Design review of an antibody Fv against a halobacterial output domain

The starting design was an antibody Fv that straddled a strand of a halobacterial output domain-containing protein from Haloferacales, reaching the loops at both ends. All structures and outcomes here are model predictions rather than experimental results.

Target, possibly one domain of the protein: MPDKPSDSLALSEEQKLVTFERHDDALFEDDLLSAFKQADQNLADQDGPMRKFIDFSAVSNLTWENPQLEVRTKVWGYPLRITSDYIIIYSAE

Starting design: VH: EVQLQQSGAELVKPGASVKLSCTSSGFIFTRSYMQWVKQRPEEGLEWIGRISAGSGNTKYDPKFQGKATITVDTSSNTAYLQLNSLTSEDTALYYCTRQDYYVNKGFEYWGQGTLVTVSA VL: DIQMTQSPASLSASVGETVTITCRASGNVGLNFSWFQQKQGKSPQLLVYSAKKLADGVPSRFSGSGSGTQYSLKINSLQPEDFGTYYCQHDDERPYTFGGGTKLEIK

The two are predicted to dock like this:
Amino acid sequence: MPDKPSDSLALSEEQKLVTFERHDDALFEDDLLSAFKQADQNLADQDGPMRKFIDFSAVSNLTWENPQLEVRTKVWGYPLRITSDYIIIYSAE
Amino acid sequence: EVQLQQSGAELVKPGASVKLSCTSSGFIFTRSYMQWVKQRPEEGLEWIGRISAGSGNTKYDPKFQGKATITVDTSSNTAYLQLNSLTSEDTALYYCTRQDYYVNKGFEYWGQGTLVTVSA
Amino acid sequence: DIQMTQSPASLSASVGETVTITCRASGNVGLNFSWFQQKQGKSPQLLVYSAKKLADGVPSRFSGSGSGTQYSLKINSLQPEDFGTYYCQHDDERPYTFGGGTKLEIK
Repeated sequence: MPDKPSDSLALSEEQKLVTFERHDDALFEDDLLSAFKQADQNLADQDGPMRKFIDFSAVSNLTWENPQLEVRTKVWGYPLRITSDYIIIYSAE
Repeated sequence: EVQLQQSGAELVKPGASVKLSCTSSGFIFTRSYMQWVKQRPEEGLEWIGRISAGSGNTKYDPKFQGKATITVDTSSNTAYLQLNSLTSEDTALYYCTRQDYYVNKGFEYWGQGTLVTVSA
Repeated sequence: DIQMTQSPASLSASVGETVTITCRASGNVGLNFSWFQQKQGKSPQLLVYSAKKLADGVPSRFSGSGSGTQYSLKINSLQPEDFGTYYCQHDDERPYTFGGGTKLEIK
């Protein structure tokens, strides 16, 4: 199996922009949009809608009761780290 | 106009409990994290915890787990902080402060503070 | 847990001077960083949020800067009403923490 430390190191070398606390009763898409707004990103300037880059239903249906669960991906070229409590946006390279 | 009105000063005995209140107006209460902050001169400002007023979900600094219980009453737009098993270390000024769910401007609005004095 | 280290602990300055207060976070807090002013006998008041955005009603002589782990609050043309204690704070991942404070005294 590939070594997980290389993924962690790549994220630790990038500038953190925003840590956004996920809401218990909100749609994941709404939380993600709010996180990008807090990171001061102009949504109209992006290459297509967020759903082009991430499946909201798939993320929402994960077993977030597991505190070890993390999703690491990119939306609009911005690395994201998603946990049960947070959406964390890093600056684009 | 946003207002956070806290309950009055408390003089209590060691070992007792106290329940402080923070009544809100001027914003959507259920769209709020209601935060509680302790202040002592030698310790500065310490975050105790917060409650999501919409869901009732609470998070605490581990230092206050078991000491503090945060609740809300959405019918009166009021957040509460209960402090248990009081000691002299609990003598402090306690603030409530509000943070919007979606538009994060940090701890934008503060109550006036409630002084709790624990004395024999 | 992230610790916030403020310096200096105290500062004396004259009206009209420019002062800078610094805050170091023990981990990257990004834009989840704020400055507060607390005057004697009053609640803390938000000055700066998102590291550099001024809160409503805050005079433009205040400015925040920094990113990552190093942040500064600059006060240009110091006024008598600016004395008090200044705190930095992060709201990155919980628990949230405040700096130890900087007491600003006007000469």

Numbering runs sequentially along each chain. Binder residues are labelled heavy or light, and all others belong to the target. Light CDR1 lay along the strand from Leu17 to Thr19, while light CDR3 reached Lys16, Glu21 and the patch formed by Arg81, Asp85 and Tyr86. The heavy loops surrounded Glu21, His23 and Asp24 and touched helical Gln38. Each trial was compared with the best design so far, the incumbent.

The first trial, heavy R50Y, replaced a CDR2 arginine that formed a salt bridge with Glu21. Predicted binding went down against the incumbent. Tyrosine packed against Glu21 and hydrogen-bonded to it, but a neutral hydroxyl probably could not make up for the positive charge this acid had lost.

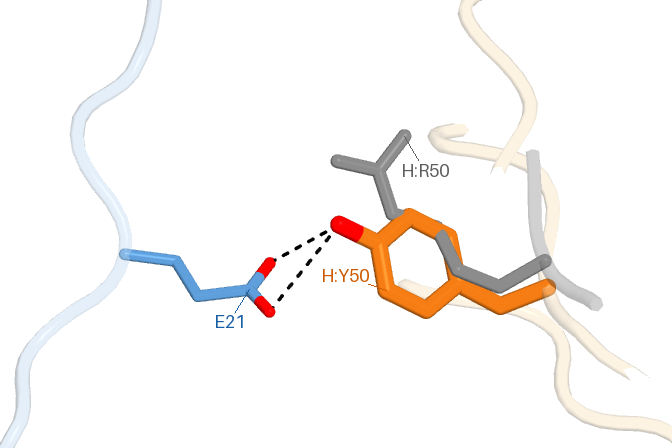
Heavy R50Y beside Glu21, with the old side chain in gray, the new one in orange and target residues in blue. These views use one predicted model apiece and draw its polar contacts as dashes; some don't hold up in repeat predictions, and the text doesn't count them.

Light D92K changed a CDR3 aspartate that paired with Lys16 and both hydrogen-bonded to and packed against Thr19. Following this mutation, the Fv was predicted to bind far less tightly. The model could not place it reliably on the target. Reversing the charge presumably turned attraction to Lys16 into repulsion.

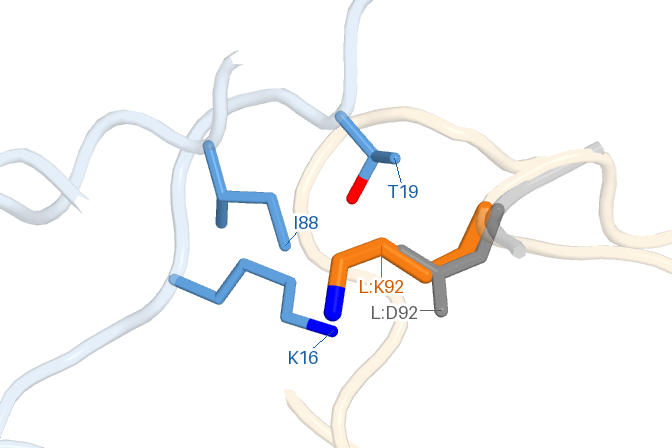
Light D92K, overlaid on the earlier design's pose, with Lys16, Thr19 and Ile88.

Light N28Q lengthened a CDR1 residue that rested against Lys16 and made a backbone hydrogen bond with it. Applied to the incumbent, it favored binding in the prediction and was carried forward. Glutamine hydrogen-bonded to the backbones of both Glu14 and Lys16, its extra methylene probably supplying the reach. Elsewhere, heavy Tyr101 picked up Asp25 and light Leu31 met Ala39, although heavy Asn57 drew away from Asp24.

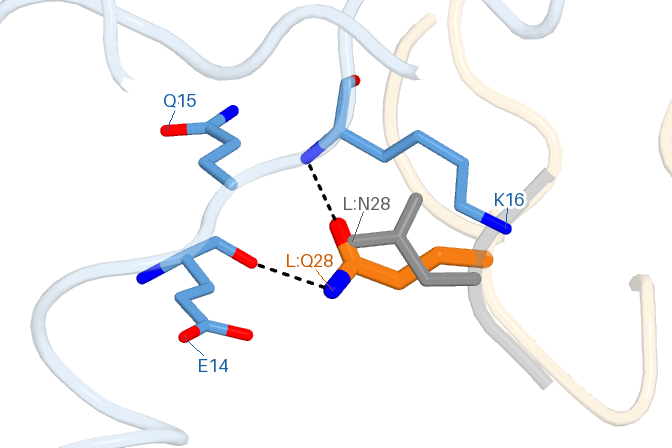
Light N28Q with Glu14, Gln15 and Lys16.

Light L31M altered a CDR1 leucine that shared a backbone-to-backbone hydrogen bond with Leu17 and packed against Leu17, Val18 and Ala39. Predicted binding was flat, and leucine stayed. Methionine reproduced all those contacts, suggesting that another flexible hydrophobic side chain of similar size could fill the space.

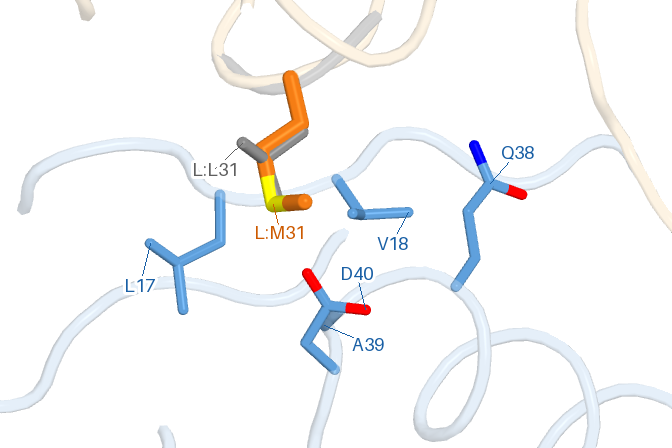
Light L31M among Leu17, Val18, Gln38, Ala39 and Asp40.

In heavy S55R + light R94I, the CDR2 serine had hydrogen-bonded to Asp24, while the CDR3 arginine had formed salt bridges with Glu21 and Asp85 and hydrogen bonds with Tyr86. The variant was predicted to bind less tightly. Heavy Arg55 gained a salt bridge with Asp24 and packed against Asp25, but light Ile94 kept only the backbone hydrogen bond to Tyr86. The lost charge pairing may have outweighed the gain, though the pair did not separate the effects.

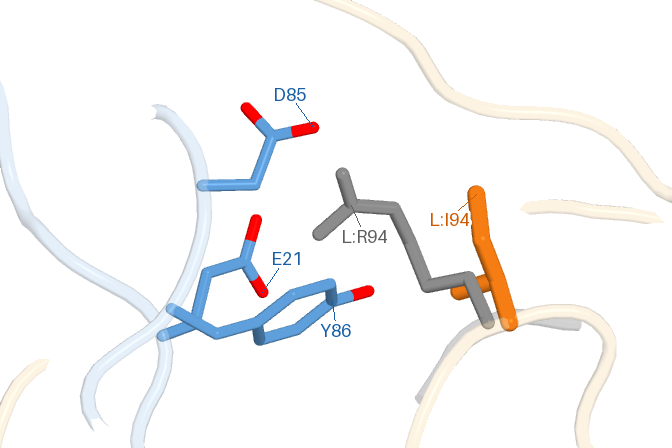
Light R94I with Glu21, Asp85 and Tyr86.

Heavy Y33E + light E93K replaced a CDR1 tyrosine that packed against and hydrogen-bonded to His23, and a CDR3 glutamate that now paired with Lys16 and leaned on Tyr86. Together they disfavored binding in the model. Heavy Glu33 kept the hydrogen bond but sat near Glu21, and light Lys93 gave up the salt bridge and approached Arg81. Repulsion at one site or the other was plausible, and the heavy chain also lost hydrogen bonds to His23 and Asp24 elsewhere.

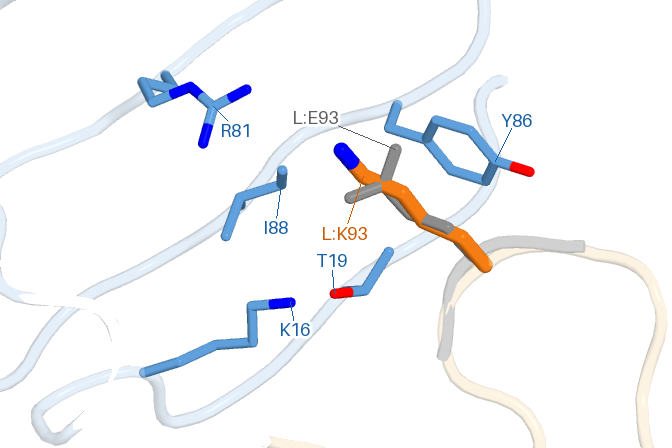
Light E93K with Lys16, Thr19, Arg81, Tyr86 and Ile88.

Light L31I + Y96M changed the leucine lying against Leu17, Val18 and Ala39, along with a CDR3 tyrosine that only grazed Glu21. Predicted binding fell sharply, and no dependable pose emerged. Isoleucine branches next to the backbone and may have fitted the strand poorly, or the tyrosine may have supported the shape of the binding site.

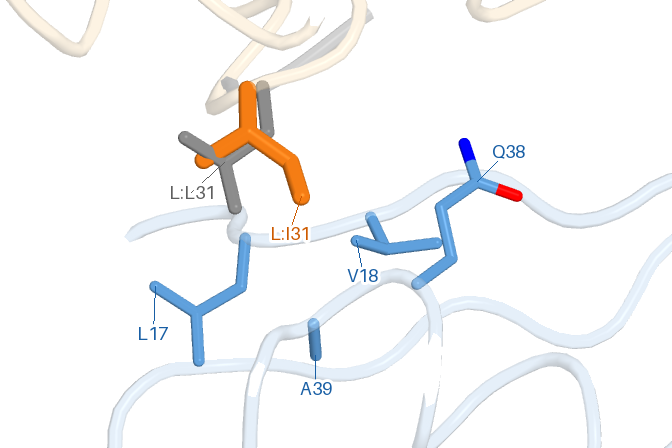
Light L31I, overlaid on the earlier design's pose, with Leu17, Val18, Gln38 and Ala39.

Light L31E + Y96F revisited the same strand-packing leucine and the tyrosine at the edge of Glu21. This Fv was expected to bind far less tightly. Light Glu31 retained its contacts with Leu17 but lost Val18 and Ala39 and came close to Asp40, while light Phe96 made no lasting target contact. An acid on a hydrophobic patch near another acid was a likely cost, although the missing hydroxyl could also have mattered.

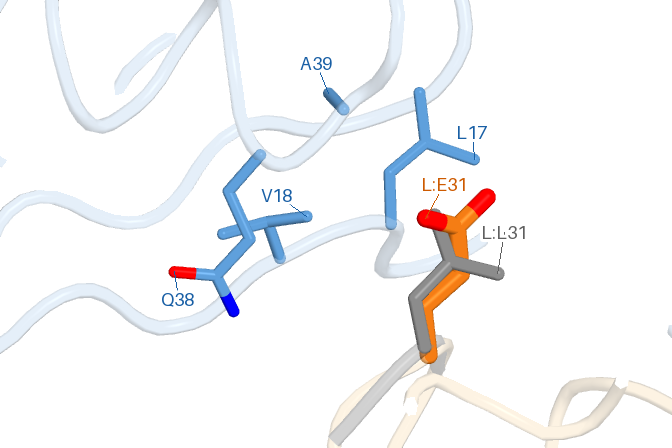
Light L31E with Leu17, Val18, Gln38 and Ala39.

Light R94P removed the arginine linking Glu21, Asp85 and Tyr86. It strongly disfavored predicted binding, and the model found no convincing placement for the Fv. Proline lacks both the charge and a backbone NH, and it restricts loop geometry, so it probably disrupted side-chain and backbone interactions at once.

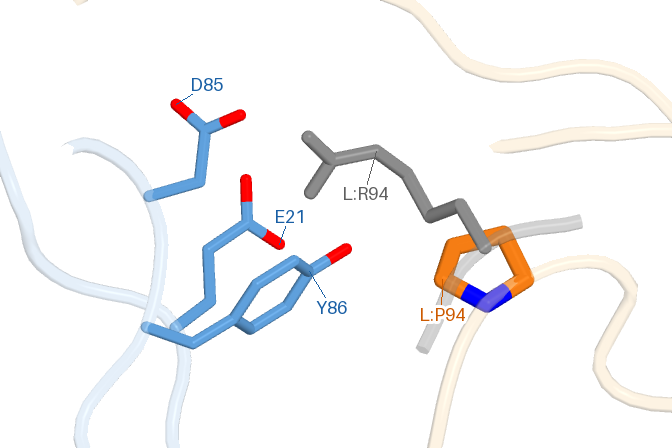
Light R94P with Glu21, Asp85 and Tyr86.

Light E93I replaced the glutamate that paired with Lys16 and packed against Tyr86. Computed binding stayed level, and the incumbent was retained. Isoleucine lost the salt bridge but packed against Thr19 as well as Tyr86, suggesting that nonpolar contact could stand in for the charge here.

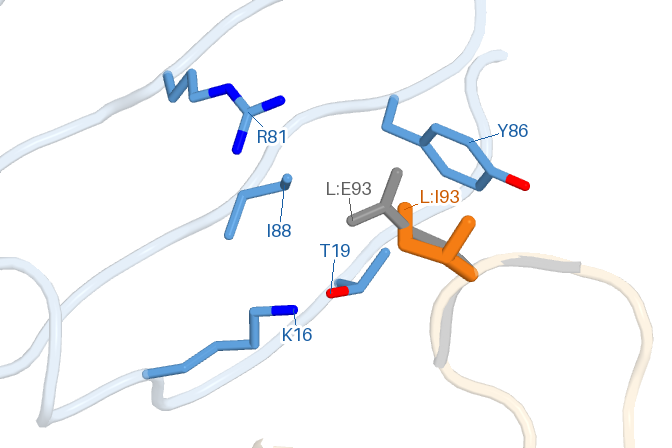
Light E93I with Lys16, Thr19, Arg81, Tyr86 and Ile88.

Heavy N57K + light Q28W changed a CDR2 asparagine that just brushed Asp24 and the glutamine bonded to the Glu14 and Lys16 backbones. The variant was predicted to bind less tightly. Heavy Lys57 packed against Asp24 without forming a salt bridge. Light Trp28 spread over Glu13, Glu14 and Lys16 and hydrogen-bonded to the loop's backbone, while light Glu93 lost its pairing with Lys16. Despite that loss, the interface looked well filled, and the contacts did not clearly explain the drop.

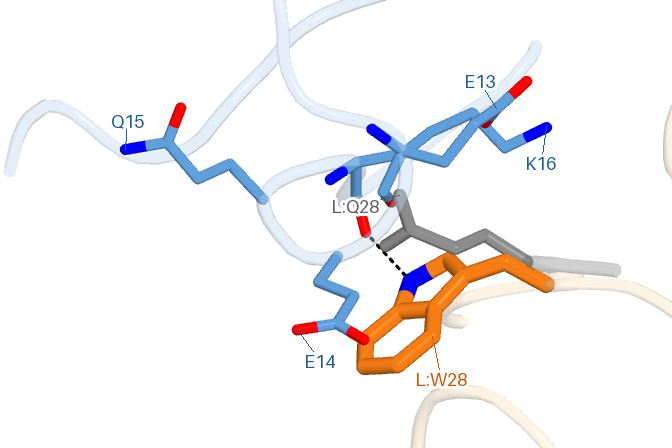
Light Q28W with Glu13, Glu14, Gln15 and Lys16.

Light L31Y + E93R replaced the leucine on Leu17, Val18 and Ala39 and the glutamate touching Lys16 and Tyr86. The pair heavily disfavored binding in the prediction. Light Tyr31 kept the backbone hydrogen bond but no longer packed against Leu17, and light Arg93 sat close to both Lys16 and Arg81. Excess bulk on the strand and crowded positive charges could each have contributed.

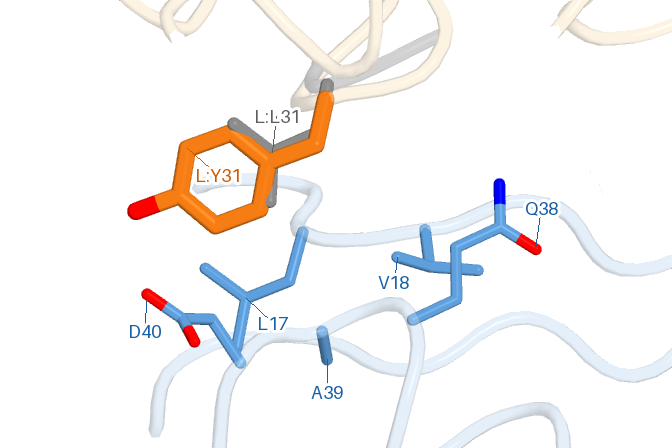
Light L31Y with Leu17, Val18, Gln38, Ala39 and Asp40.

Heavy S55T + Y101K changed the serine hydrogen-bonded to Asp24 and a CDR3 tyrosine that packed against and hydrogen-bonded to His23 and Asp25. Predicted binding went up, and both mutations entered the incumbent. Threonine kept the Asp24 bond and added packing on Asp24 and Asp25. Lysine preserved the His23 contacts and formed a salt bridge with Asp25. Closer packing or charge pairing on this acidic loop may have helped, but neither mutation was tested alone.

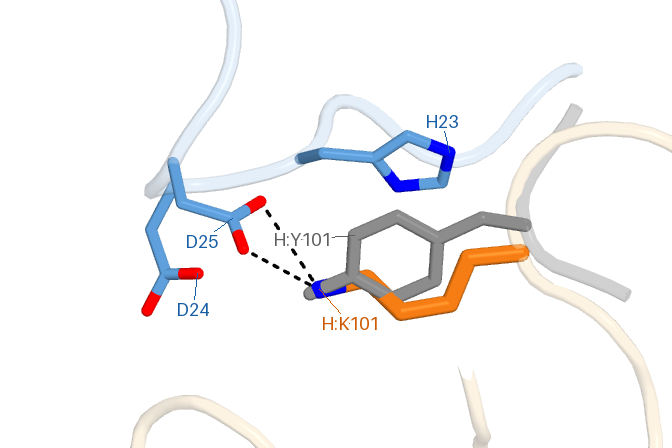
Heavy Y101K with His23, Asp24 and Asp25.

Light R94Y put an aromatic ring in place of the arginine contacting Glu21, Asp85 and Tyr86. Following it, the Fv was predicted to bind less tightly. Tyrosine packed against and hydrogen-bonded to Glu21 and kept the backbone bond to Tyr86, while heavy Lys59 took over pairing with Asp85. As with isoleucine and proline, the likely deficit was a positive side chain spanning both acids.

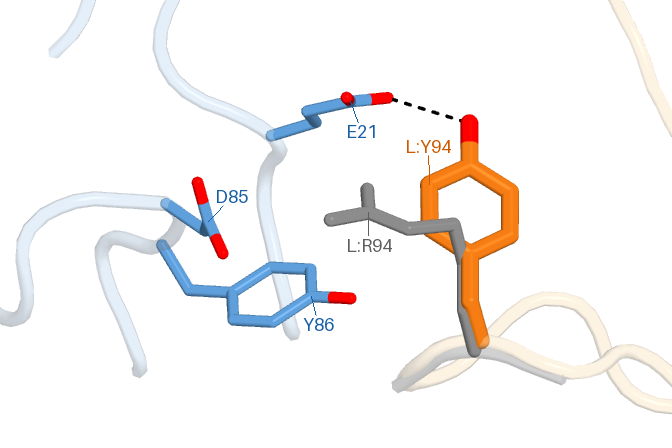
Light R94Y with Glu21, Asp85 and Tyr86.

Light G30L + K53L altered a CDR1 glycine that skimmed Lys16 and Leu17 and a CDR2 lysine in marginal contact with Gln41. Applied to the incumbent, they strongly disfavored predicted binding. Light Leu30 packed against Lys16 and Leu17, but light Gln28 lost its backbone hydrogen bonds, and light Leu53 had no consistent contact. Replacing glycine may have distorted CDR1, though the lysine's removal could not be discounted.

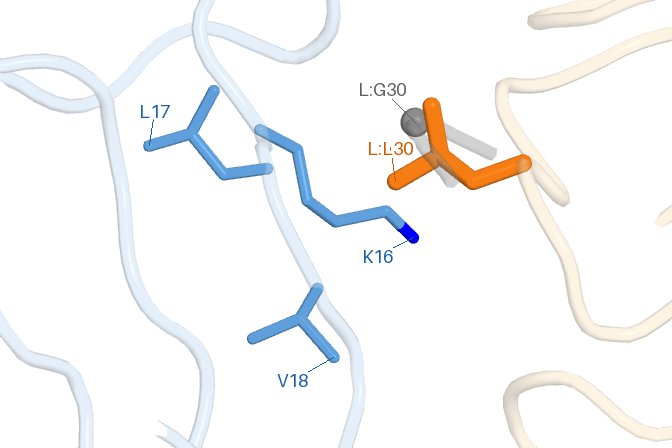
Light G30L with Lys16, Leu17 and Val18.

Heavy Y33E was then tried alone, replacing a tyrosine that now packed against Glu21 and His23 and hydrogen-bonded to the latter. Predicted binding was flat, so tyrosine remained. Glutamate lost those contacts and sat near the like charge of Glu21, and Asp24 exchanged heavy Thr55 for heavy Asn57 as a partner. The contacts did not readily explain this tolerance. It cast suspicion on light E93K in the earlier pair, although the incumbent had since changed.

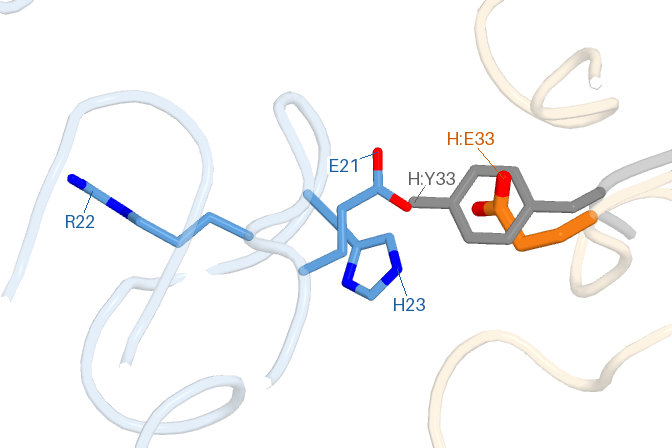
Heavy Y33E with Glu21, Arg22 and His23.

Heavy Y33R + K101S replaced that same tyrosine on Glu21 and His23, plus the lysine that touched His23 and paired with Asp25. The variant was predicted to bind more tightly and became the incumbent. Arginine formed a salt bridge with Glu21 and hydrogen-bonded to the backbones of Glu21 and Arg22. Serine gave up Asp25 but added a hydrogen bond to His23, and heavy Thr55 let go of Asp24. A better polar fit from Glu21 to His23 probably outweighed the losses, with the credit belonging to the pair.

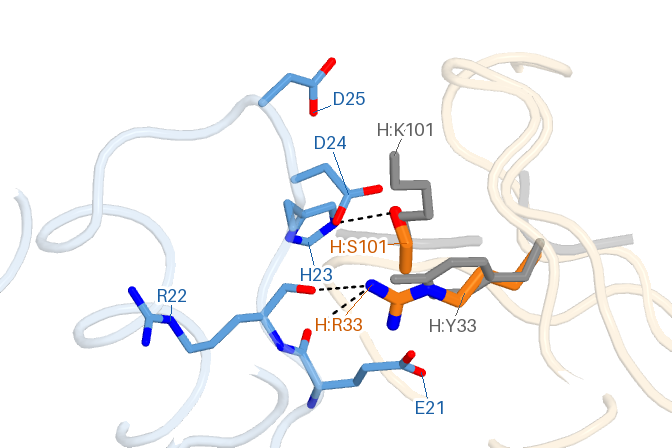
Heavy Y33R + K101S with Glu21, Arg22, His23, Asp24 and Asp25.

Heavy R50H + light E93V changed the CDR2 arginine paired with Glu21 and the glutamate that now bridged Lys16 and Arg81 while resting on Tyr86. The combination was binding-neutral in the model and was not adopted. Heavy His50 scarcely reached Glu21, and light Val93 kept only the Tyr86 packing. Heavy Arg33 may have made heavy Arg50 less necessary than before, and new bonds from light Tyr96 to Glu21 and heavy Lys59 to Asp85 may have compensated.

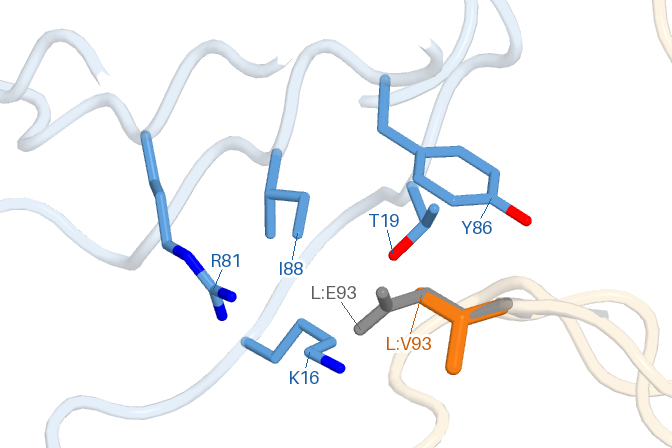
Light E93V with Lys16, Thr19, Arg81, Tyr86 and Ile88.

The best design overall carried heavy Y33R + S55T + Y101S and light N28Q. It was predicted to bind far better than the starting design, with a confidently modelled interface.

Final design: VH: EVQLQQSGAELVKPGASVKLSCTSSGFIFTRSRMQWVKQRPEEGLEWIGRISAGTGNTKYDPKFQGKATITVDTSSNTAYLQLNSLTSEDTALYYCTRQDSYVNKGFEYWGQGTLVTVSA VL: DIQMTQSPASLSASVGETVTITCRASGQVGLNFSWFQQKQGKSPQLLVYSAKKLADGVPSRFSGSGSGTQYSLKINSLQPEDFGTYYCQHDDERPYTFGGGTKLEIK

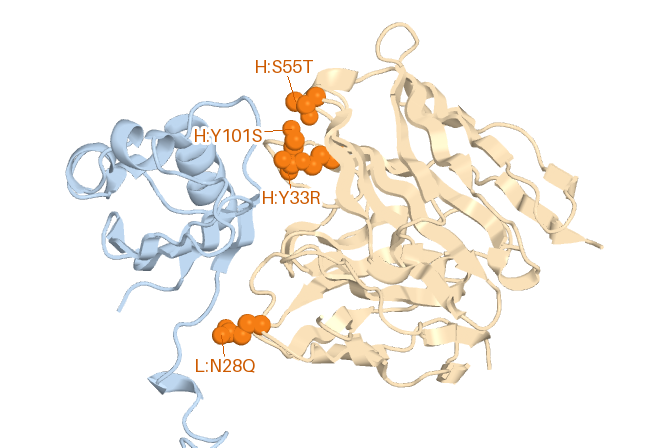
The final complex, with the target in pale blue, the binder in pale orange and side chains that differ from the start as orange spheres.

The predictions favored positive charge around Glu21. Light Arg94, which also reached Asp85 and Tyr86, had no successful substitute. Heavy Arg50 supplied further charge, though it appeared replaceable once heavy Arg33 was present. The His23 to Asp25 loop accepted small hydroxyl-bearing residues at heavy 55 and 101, a preference seen only in paired mutations.

At the other end, the predictions favored aspartate at light 92 facing Lys16 and Thr19, glutamine at light 28 reaching the loop backbone, and leucine or methionine at light 31 covering Leu17, Val18 and Ala39. Light 93 could be acidic or aliphatic against Tyr86. The clearest things to avoid were lysine at light 92 and loss of light Arg94, especially to proline. Evidence from pairs also argued against positive charge at light 93, tryptophan at light 28, acidic, aromatic or beta-branched residues at light 31, and disturbing light Gly30, Lys53 or Tyr96, however little they touched the target.